# Minibinder design against a TrmB N-terminal domain protein

The target was the transcription regulator TrmB N-terminal domain-containing protein from Candidatus Shapirobacteria.

Target sequence: MSCNCNCNSKCGLLGGLEQKIMDVLWLSSVPLKPADVKAKIAGDSAYTTIMTVLKRMADKKLLSRKKISNVFVYAPLTDKKPTPALV

Starting binder sequence: SEDDFADRQDQFLNLVELYDDASDGQREIIREILSSFIDQFRPFLEDLRDRLERLAAQSSSSDDSDGEIADMLEEVRMMLQAVDEVEAKLS

Computed backbone of the complex, before any changes:
């Protein structure tokens, strides 16, 4: 049993979890490690799921990944920060 | 390097992705490869966790390496939990 696959056009650009990850990373002013991302996403996603999706998104060039102090951190690929209303 | 936490983590995730994406015909082979990897990765993570915990206990003064130790310890603990979850899926 799966969703109806009535997700025409593939549910937009990203899957549900990928969308949540992009939202979290765009709100952050600094790159985040996977534990930070998991903590900021509301929900029950397993750490391996978060990690796998982050890596897959970086492979798809939706995110940048770099290693700091032997830990991978992730950020949006573009330097364009959203222009938030200071929240 | 092969002893690098980040590099080993990456290798682990590659194998998990292969397992999750595998067809029924390939899954058993990938399961064995992933299980063999975990046999080596878990002791590495446990040793790293233990060393980081000792360092954190000794360095509970102000900020220098404490923030880096805490960050790495958090990721190692999360990875150990992740390894447990994956291993349960394989058994």
């Amino acid at each position: 049993m799966s969703c109806n696959c009535n997700c025409n056009s593939k549910c937009g650009l990203l899957g549900g979890l990928e969308q949540k990850i992009m939202d979290v990373l765009w709100l952050s002013s600094v790159p985040l490690k996977p534990a930070d991302v998991k903590a900021k996403i509301a929900g029950d996603s397993a750490y391996t799921t978060i990690m796998t999706v982050l890596k897959r998104m970086a492979d798809k060039k939706l995110l940048s990944r770099k290693k700091i102090s032997n830990v991978f951190v992730y950020a949006p690929l573009t330097d364009k920060k959203p222009t938030p209303a200071l929240v | 390097s092969e002893d690098d936490f980040a590099d080993r983590q990456d290798q682990f995730l590659n194998l998990v992705e292969l397992y999750d994406d595998a067809s029924d015909g390939q899954r058993e082979i990938i399961r064995e490869i992933l299980s063999s990897f975990i046999d080596q990765f878990r002791p590495f993570l446990e040793d790293l966790r233990d060393r980081l915990e000792r360092l954190a206990a000794q360095s509970s003064s102000s900020d220098d390496s404490d923030g880096e130790i805490a960050d790495m310890l958090e990721e190692v603990r999360m990875m150990l939990q992740a390894v447990d979850e994956v291993e349960a899926k394989l058994s």

All structures and outcomes were computed rather than measured, with changes in binding reflecting how a structure prediction model scored each variant's interface.

## Trial 1: Serine in place of Ala82

Serine in place of Ala82, in binder helix 3, made no appreciable difference by the score. Alanine had packed against the target's Tyr47 and Thr48, whereas serine hydrogen-bonded to Thr48, and the backbone of binder Asp3 gained a hydrogen bond to target Asn70. Either small side chain seemed acceptable. The starting design remained the reference, the best design so far.

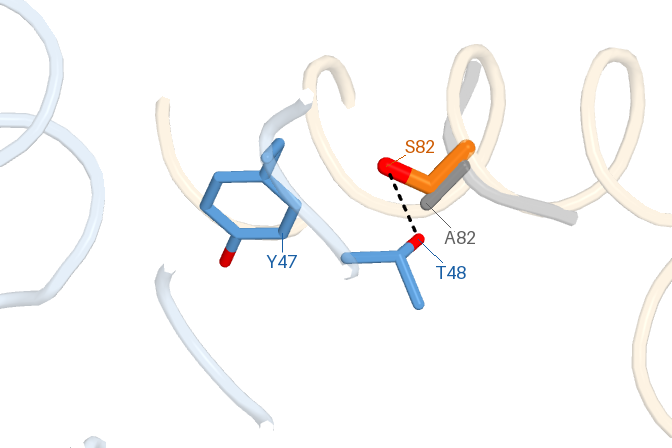
Ala82 (old side chain, gray) and serine (new, orange) beside Tyr47 and Thr48 (target residues, blue). In every panel, a dashed line is a polar contact in that particular model; the text counts only contacts that most of the models share.

## Trial 2: Tyrosine in place of Phe5

Tyrosine in place of Phe5, in helix 1, brought a predicted loss. Both rings only grazed target Asn70, so local contacts did not explain it. Elsewhere, binder Ala6 lost its backbone hydrogen bond to Asn70, and binder Met79 left target Tyr47.

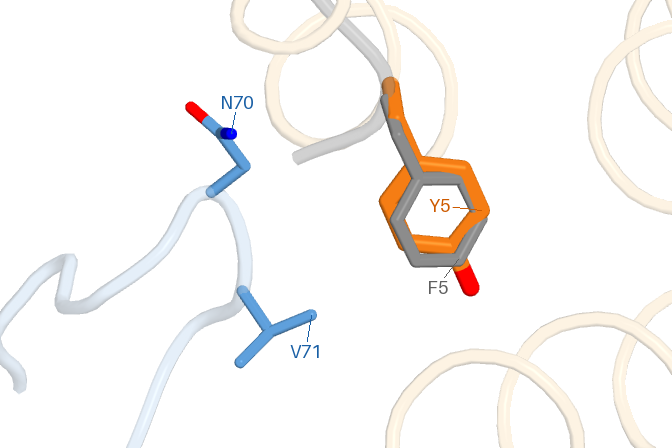
Tyrosine in place of Phe5, with target Asn70 and Val71.

## Trial 3: Asparagine in place of Glu74

With asparagine in place of Glu74, in helix 3, the modelled interface deteriorated. Glutamate had formed a salt bridge with target Lys33 and packed against Ala35, despite the like charge of Asp36 nearby. The shorter, neutral asparagine merely brushed Ala35, suggesting that the bridge was worth more than relief from that repulsion.

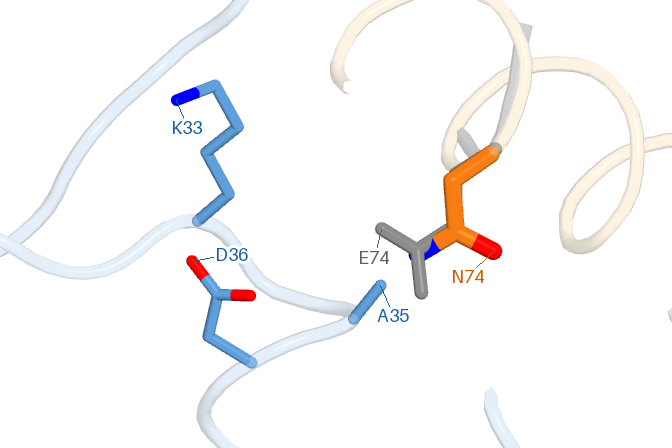
Asparagine in place of Glu74, with target Lys33, Ala35 and Asp36.

## Trial 4: Histidine in place of Glu75

Histidine in place of Glu75 was far inferior by the score. This helix 3 glutamate had lain against the target's Lys33, Pro34 and Val71, hydrogen-bonding to Tyr47 and the backbone of Ala35. The variant could not be placed reliably on the target. A ring probably could not reproduce the carboxylate's reach and hydrogen-bond geometry.

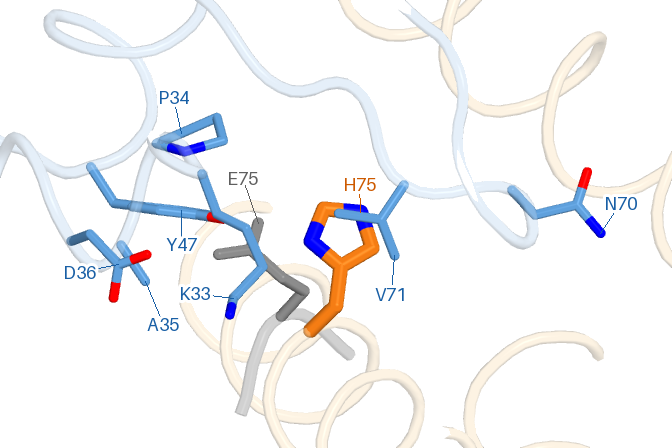
Histidine in place of Glu75, with target residues including Lys33, Pro34, Ala35, Tyr47 and Val71.

## Trial 5: Glutamate in place of Asp7

Glutamate in place of Asp7, in helix 1, left the prediction essentially unchanged. Aspartate had only skimmed target Lys67, and glutamate found no lasting contact. The charge was conserved and little was at stake. The mutation was not kept.

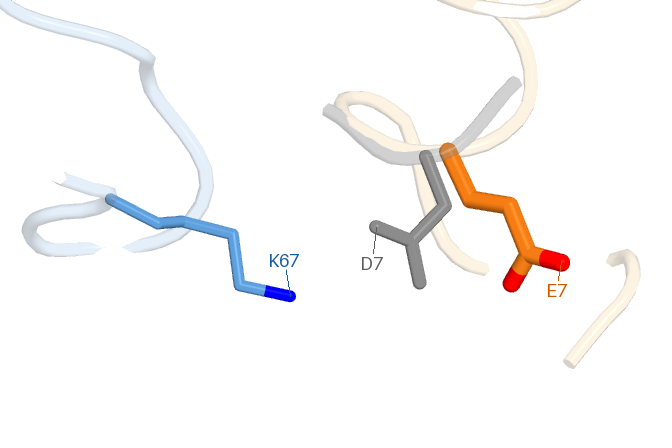
Glutamate in place of Asp7, with target Lys67.

## Trial 6: Phenylalanine in place of Ala6

Phenylalanine in place of Ala6 produced a predicted loss. Alanine, in helix 1, had nestled against the target's Lys67, Asn70 and Phe72, with a backbone hydrogen bond to Asn70. Phenylalanine kept the packing and added Val71, but lost that bond. The ring may have been too bulky for such a close approach.

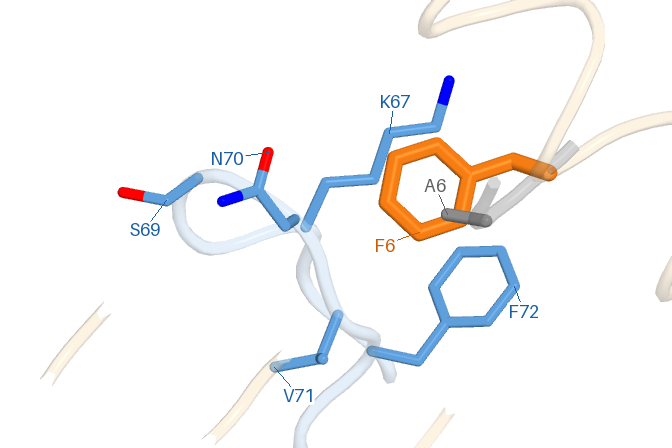
Phenylalanine in place of Ala6, with target Lys67, Ser69, Asn70, Val71 and Phe72.

## Trial 7: Lysine in place of Gln9

The modelled interface deteriorated sharply with lysine in place of Gln9. Glutamine, in helix 1, had rested on target Met51, while the variant had no dependable bound position. A positive charge plausibly suited neither that nonpolar neighbor nor a target face already rich in lysine and arginine.

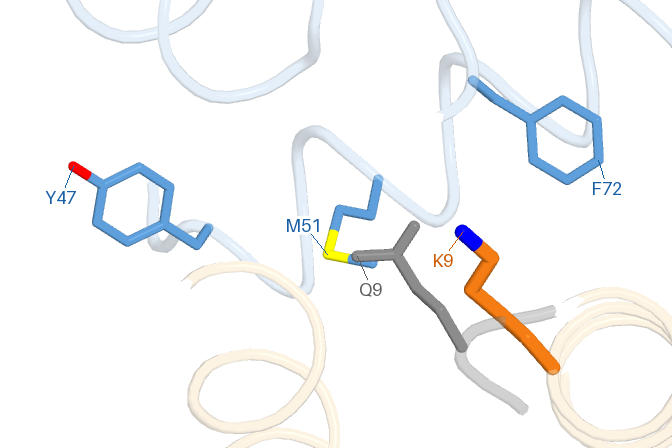
Lysine in place of Gln9, with target Tyr47, Met51 and Phe72.

## Trial 8: Tyrosine in place of Asp71

Tyrosine in place of Asp71, in helix 3, was inferior by the score. It preserved aspartate's packing against target Lys33 and also reached target Val71, as did binder Phe5. Removing a negative charge beside Lys33 may have cost more than the added packing returned.

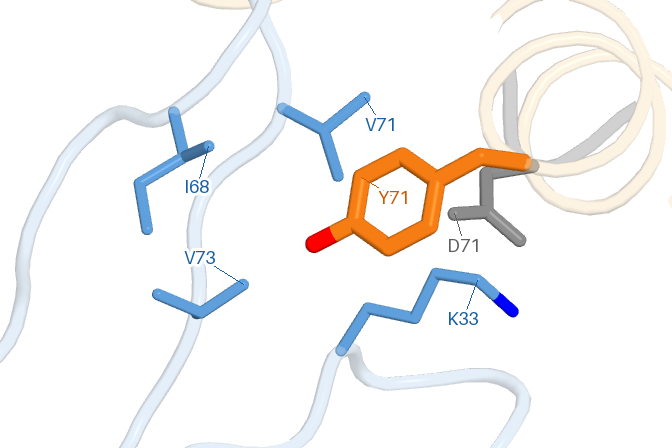
Tyrosine in place of Asp71, with target Lys33, Ile68, Val71 and Val73.

## Trial 9: Lysine in place of Met78

Lysine in place of Met78 caused a large predicted loss. Methionine, in helix 3, had packed against the target's Lys38 and Tyr47, and the variant's placement was uncertain. Lysine has a similar length, so its charge was the likelier problem, entering a packed site beside Lys38.

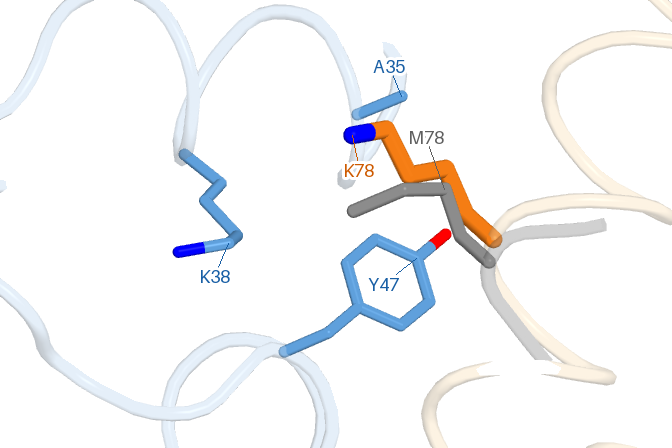
Lysine in place of Met78, with target Ala35, Lys38 and Tyr47.

## Trial 10: Tyrosine in place of Ala82

With tyrosine in place of Ala82, the design was markedly inferior by the score. Alanine's close fit against target Tyr47 and Thr48 gave way to a complex that could not be modelled with confidence. Since serine had been tolerated, this part of helix 3 probably lacked room for a ring.

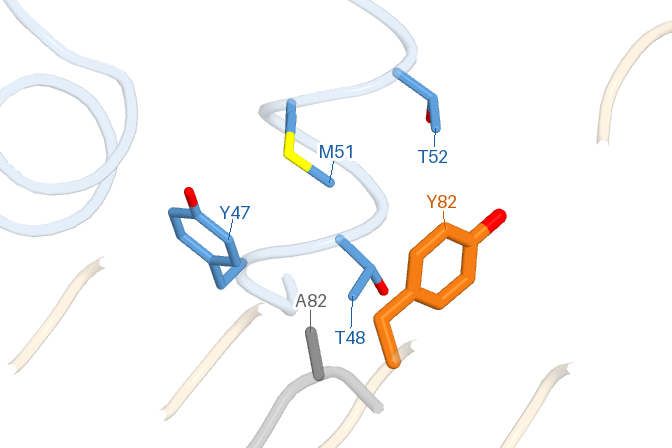
Tyrosine in place of Ala82, with target Tyr47, Thr48, Met51 and Thr52.

## Trial 11: Phenylalanine in place of Glu74

A predicted loss followed from phenylalanine in place of Glu74. The ring retained glutamate's packing against target Ala35 but could not form the salt bridge to Lys33. With both a polar and a nonpolar replacement faring worse, the negative charge appeared to be what mattered.

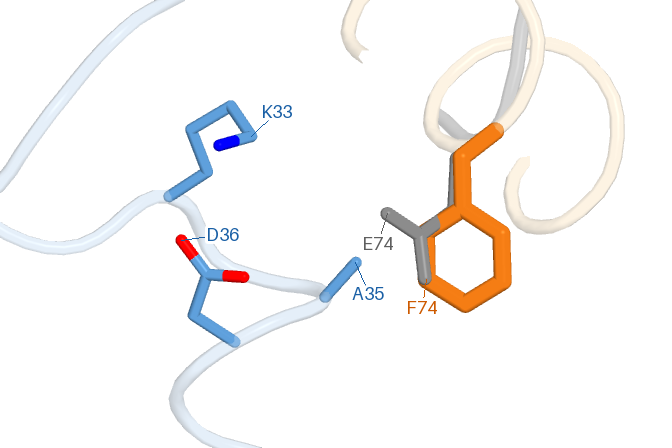
Phenylalanine in place of Glu74, with target Lys33, Ala35 and Asp36.

## Trial 12: Phenylalanine in place of Met78

Phenylalanine in place of Met78 was about level with the reference by the score. It maintained methionine's contacts with target Lys38 and Tyr47 and added Ala35. Set against the lysine result, this suggested a need for nonpolar character, with some freedom of shape. The starting design was still the reference.

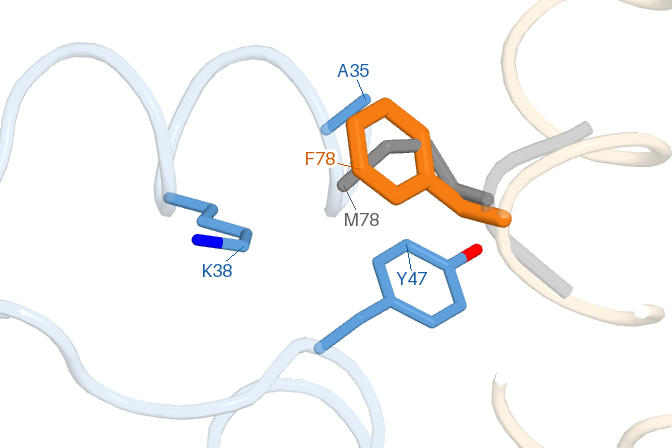
Phenylalanine in place of Met78, with target Ala35, Lys38 and Tyr47.

## Trial 13: Methionine in place of Glu17

With methionine in place of Glu17, in helix 1, the modelled interface improved greatly. Glutamate had packed against the target's Thr52 and Arg56 and formed a salt bridge with Arg56. Methionine gave up the bridge, kept the packing and extended it to Lys55. Lysine and arginine have long nonpolar stems, which a flexible hydrophobic side chain may have covered better.

Elsewhere, binder Asp10 gained a salt bridge with Lys55 and binder Met78 reached target Pro34 and Ile50, while binder Glu75 and Met79 lost their interactions with target Tyr47. This variant became the reference.

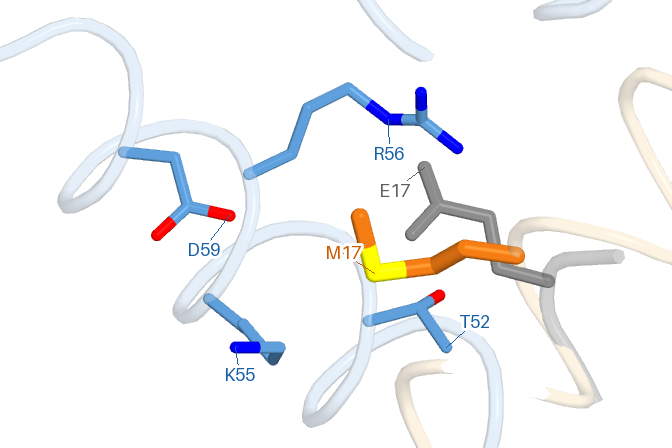
Methionine in place of Glu17, with target Thr52, Lys55, Arg56 and Asp59.

## Trial 14: Glutamate in place of Asp10

Glutamate in place of Asp10, in helix 1, was inferior to the Met17 reference by the score. Both acids formed salt bridges with target Lys55 and Arg65, but glutamate packed against Lys55 instead of Phe72. Binder Asp4, Phe5 and Asn14 also lost polar contacts, suggesting that the extra length disturbed the seating of the helix.

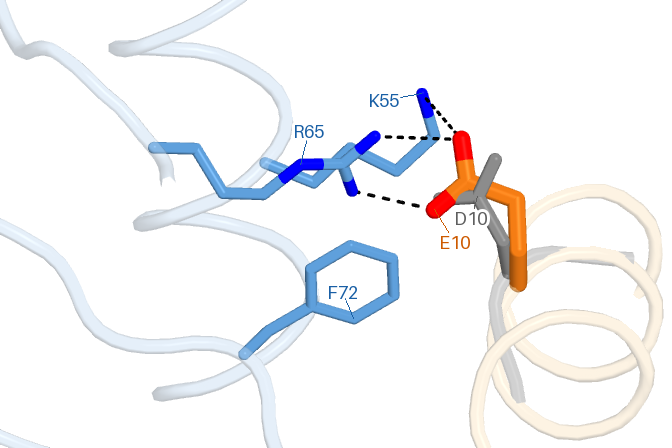
Glutamate in place of Asp10, with target Lys55, Arg65 and Phe72.

## Trial 15: Threonine in place of Met17

Threonine in place of Met17 led to a large predicted loss. Where methionine had spanned the target's Thr52, Lys55 and Arg56, threonine scarcely reached Thr52. Binder Asp21 lost its salt bridge with Arg56, and binder Met78 withdrew from target Pro34 and Ile50. Merely lacking glutamate's charge was apparently not enough, and the position seemed to need nonpolar reach.

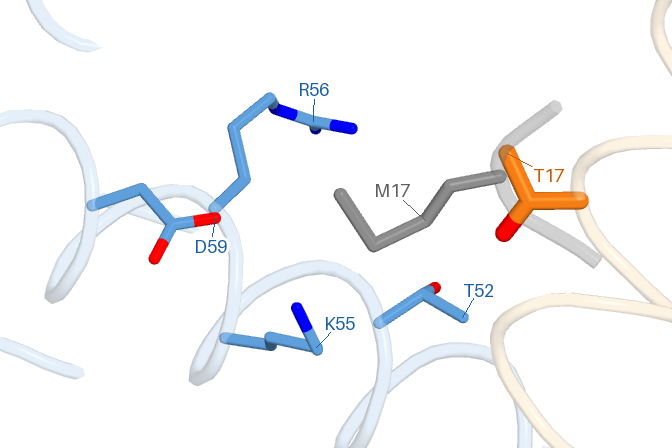
Threonine in place of Met17, with target Thr52, Lys55, Arg56 and Asp59.

## Trial 16: Threonine in place of Asp4

The modelled interface held roughly steady with threonine in place of Asp4, early in helix 1. A salt bridge with target Lys67 gave way to a faint contact with Asn70, and binder Phe5 lost its backbone hydrogen bond to Asn70. These peripheral interactions appeared dispensable. The reference retained Asp4.

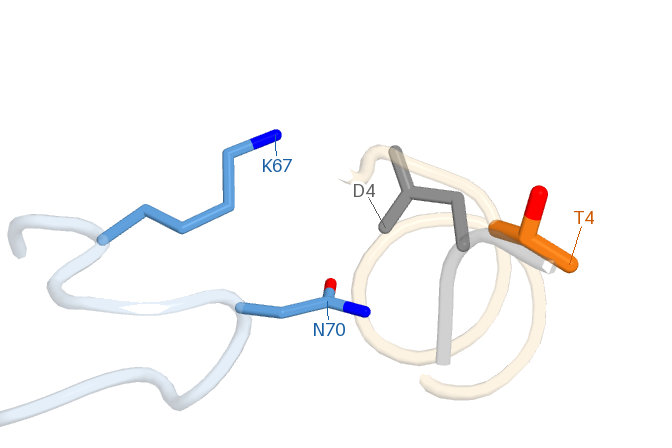
Threonine in place of Asp4, with target Lys67 and Asn70.

## Trial 17: Threonine in place of Ala6

Threonine in place of Ala6 yielded a predicted gain. It kept alanine's packing against target Lys67 and Phe72 and exchanged the Asn70 contacts for Val71. Binder Gln9 gained contact with Phe72, while binder Asp4 and Asp7 lost salt bridges with Lys67.

Phenylalanine here had also reached Val71 and lost the backbone hydrogen bond, so size was the likelier distinction: threonine may have filled the space without crowding it. The mutation was carried forward.

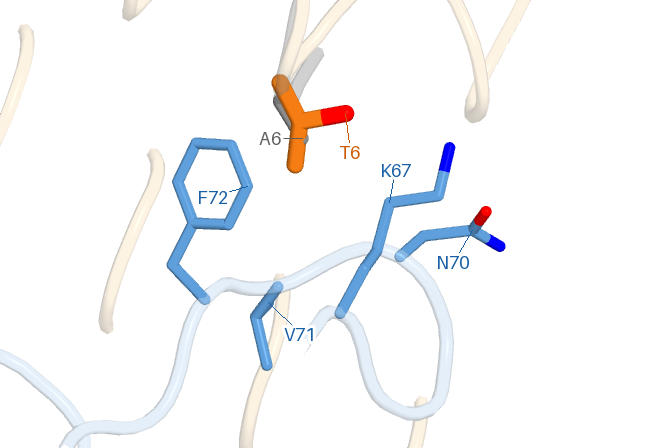
Threonine in place of Ala6, with target Lys67, Asn70, Val71 and Phe72.

## The final design

The best design combined methionine in place of Glu17 with threonine in place of Ala6. It was far superior to the start by the score, and its interface was predicted with confidence.

Final binder sequence: SEDDFTDRQDQFLNLVMLYDDASDGQREIIREILSSFIDQFRPFLEDLRDRLERLAAQSSSSDDSDGEIADMLEEVRMMLQAVDEVEAKLS

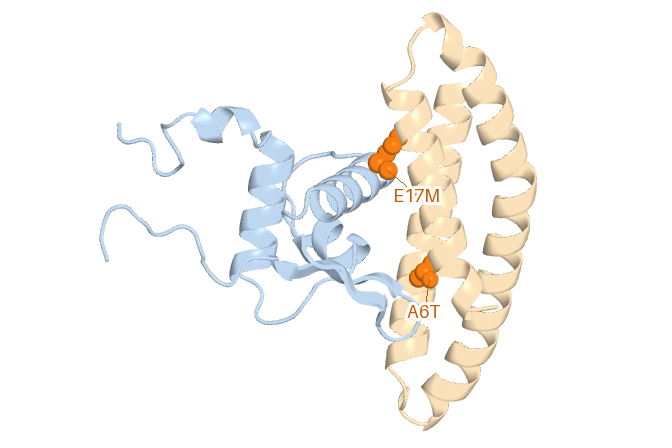
The final complex, with the target in pale blue, the binder in pale orange and the changed side chains as orange spheres.

## What the target wants from a binder

Binder helices 1 and 3 carried the modelled interface. In helix 1, the predictions favor a long nonpolar side chain at position 17, across target Thr52, Lys55 and Arg56, and a compact threonine at 6, against Lys67, Val71 and Phe72. They prefer aspartate to glutamate at 10, beside target Arg65, and glutamine to lysine at 9.

In helix 3, they favor acids at 71 and 74 near target Lys33, and glutamate at 75 by the backbone of Ala35. Position 78 suits methionine or phenylalanine against target Lys38 and Tyr47, while 82 suits alanine or serine beside Thr48. Binder Leu13 and Met79 on target Met51, and binder Glu85 by Tyr47 and Thr48, also made contacts but were never varied.

The predictions argue against lysine at binder positions 9 and 78, bulky rings at 6 and 82, tyrosine at 5, a short polar residue at 17, and giving up the acids at 71, 74 and 75.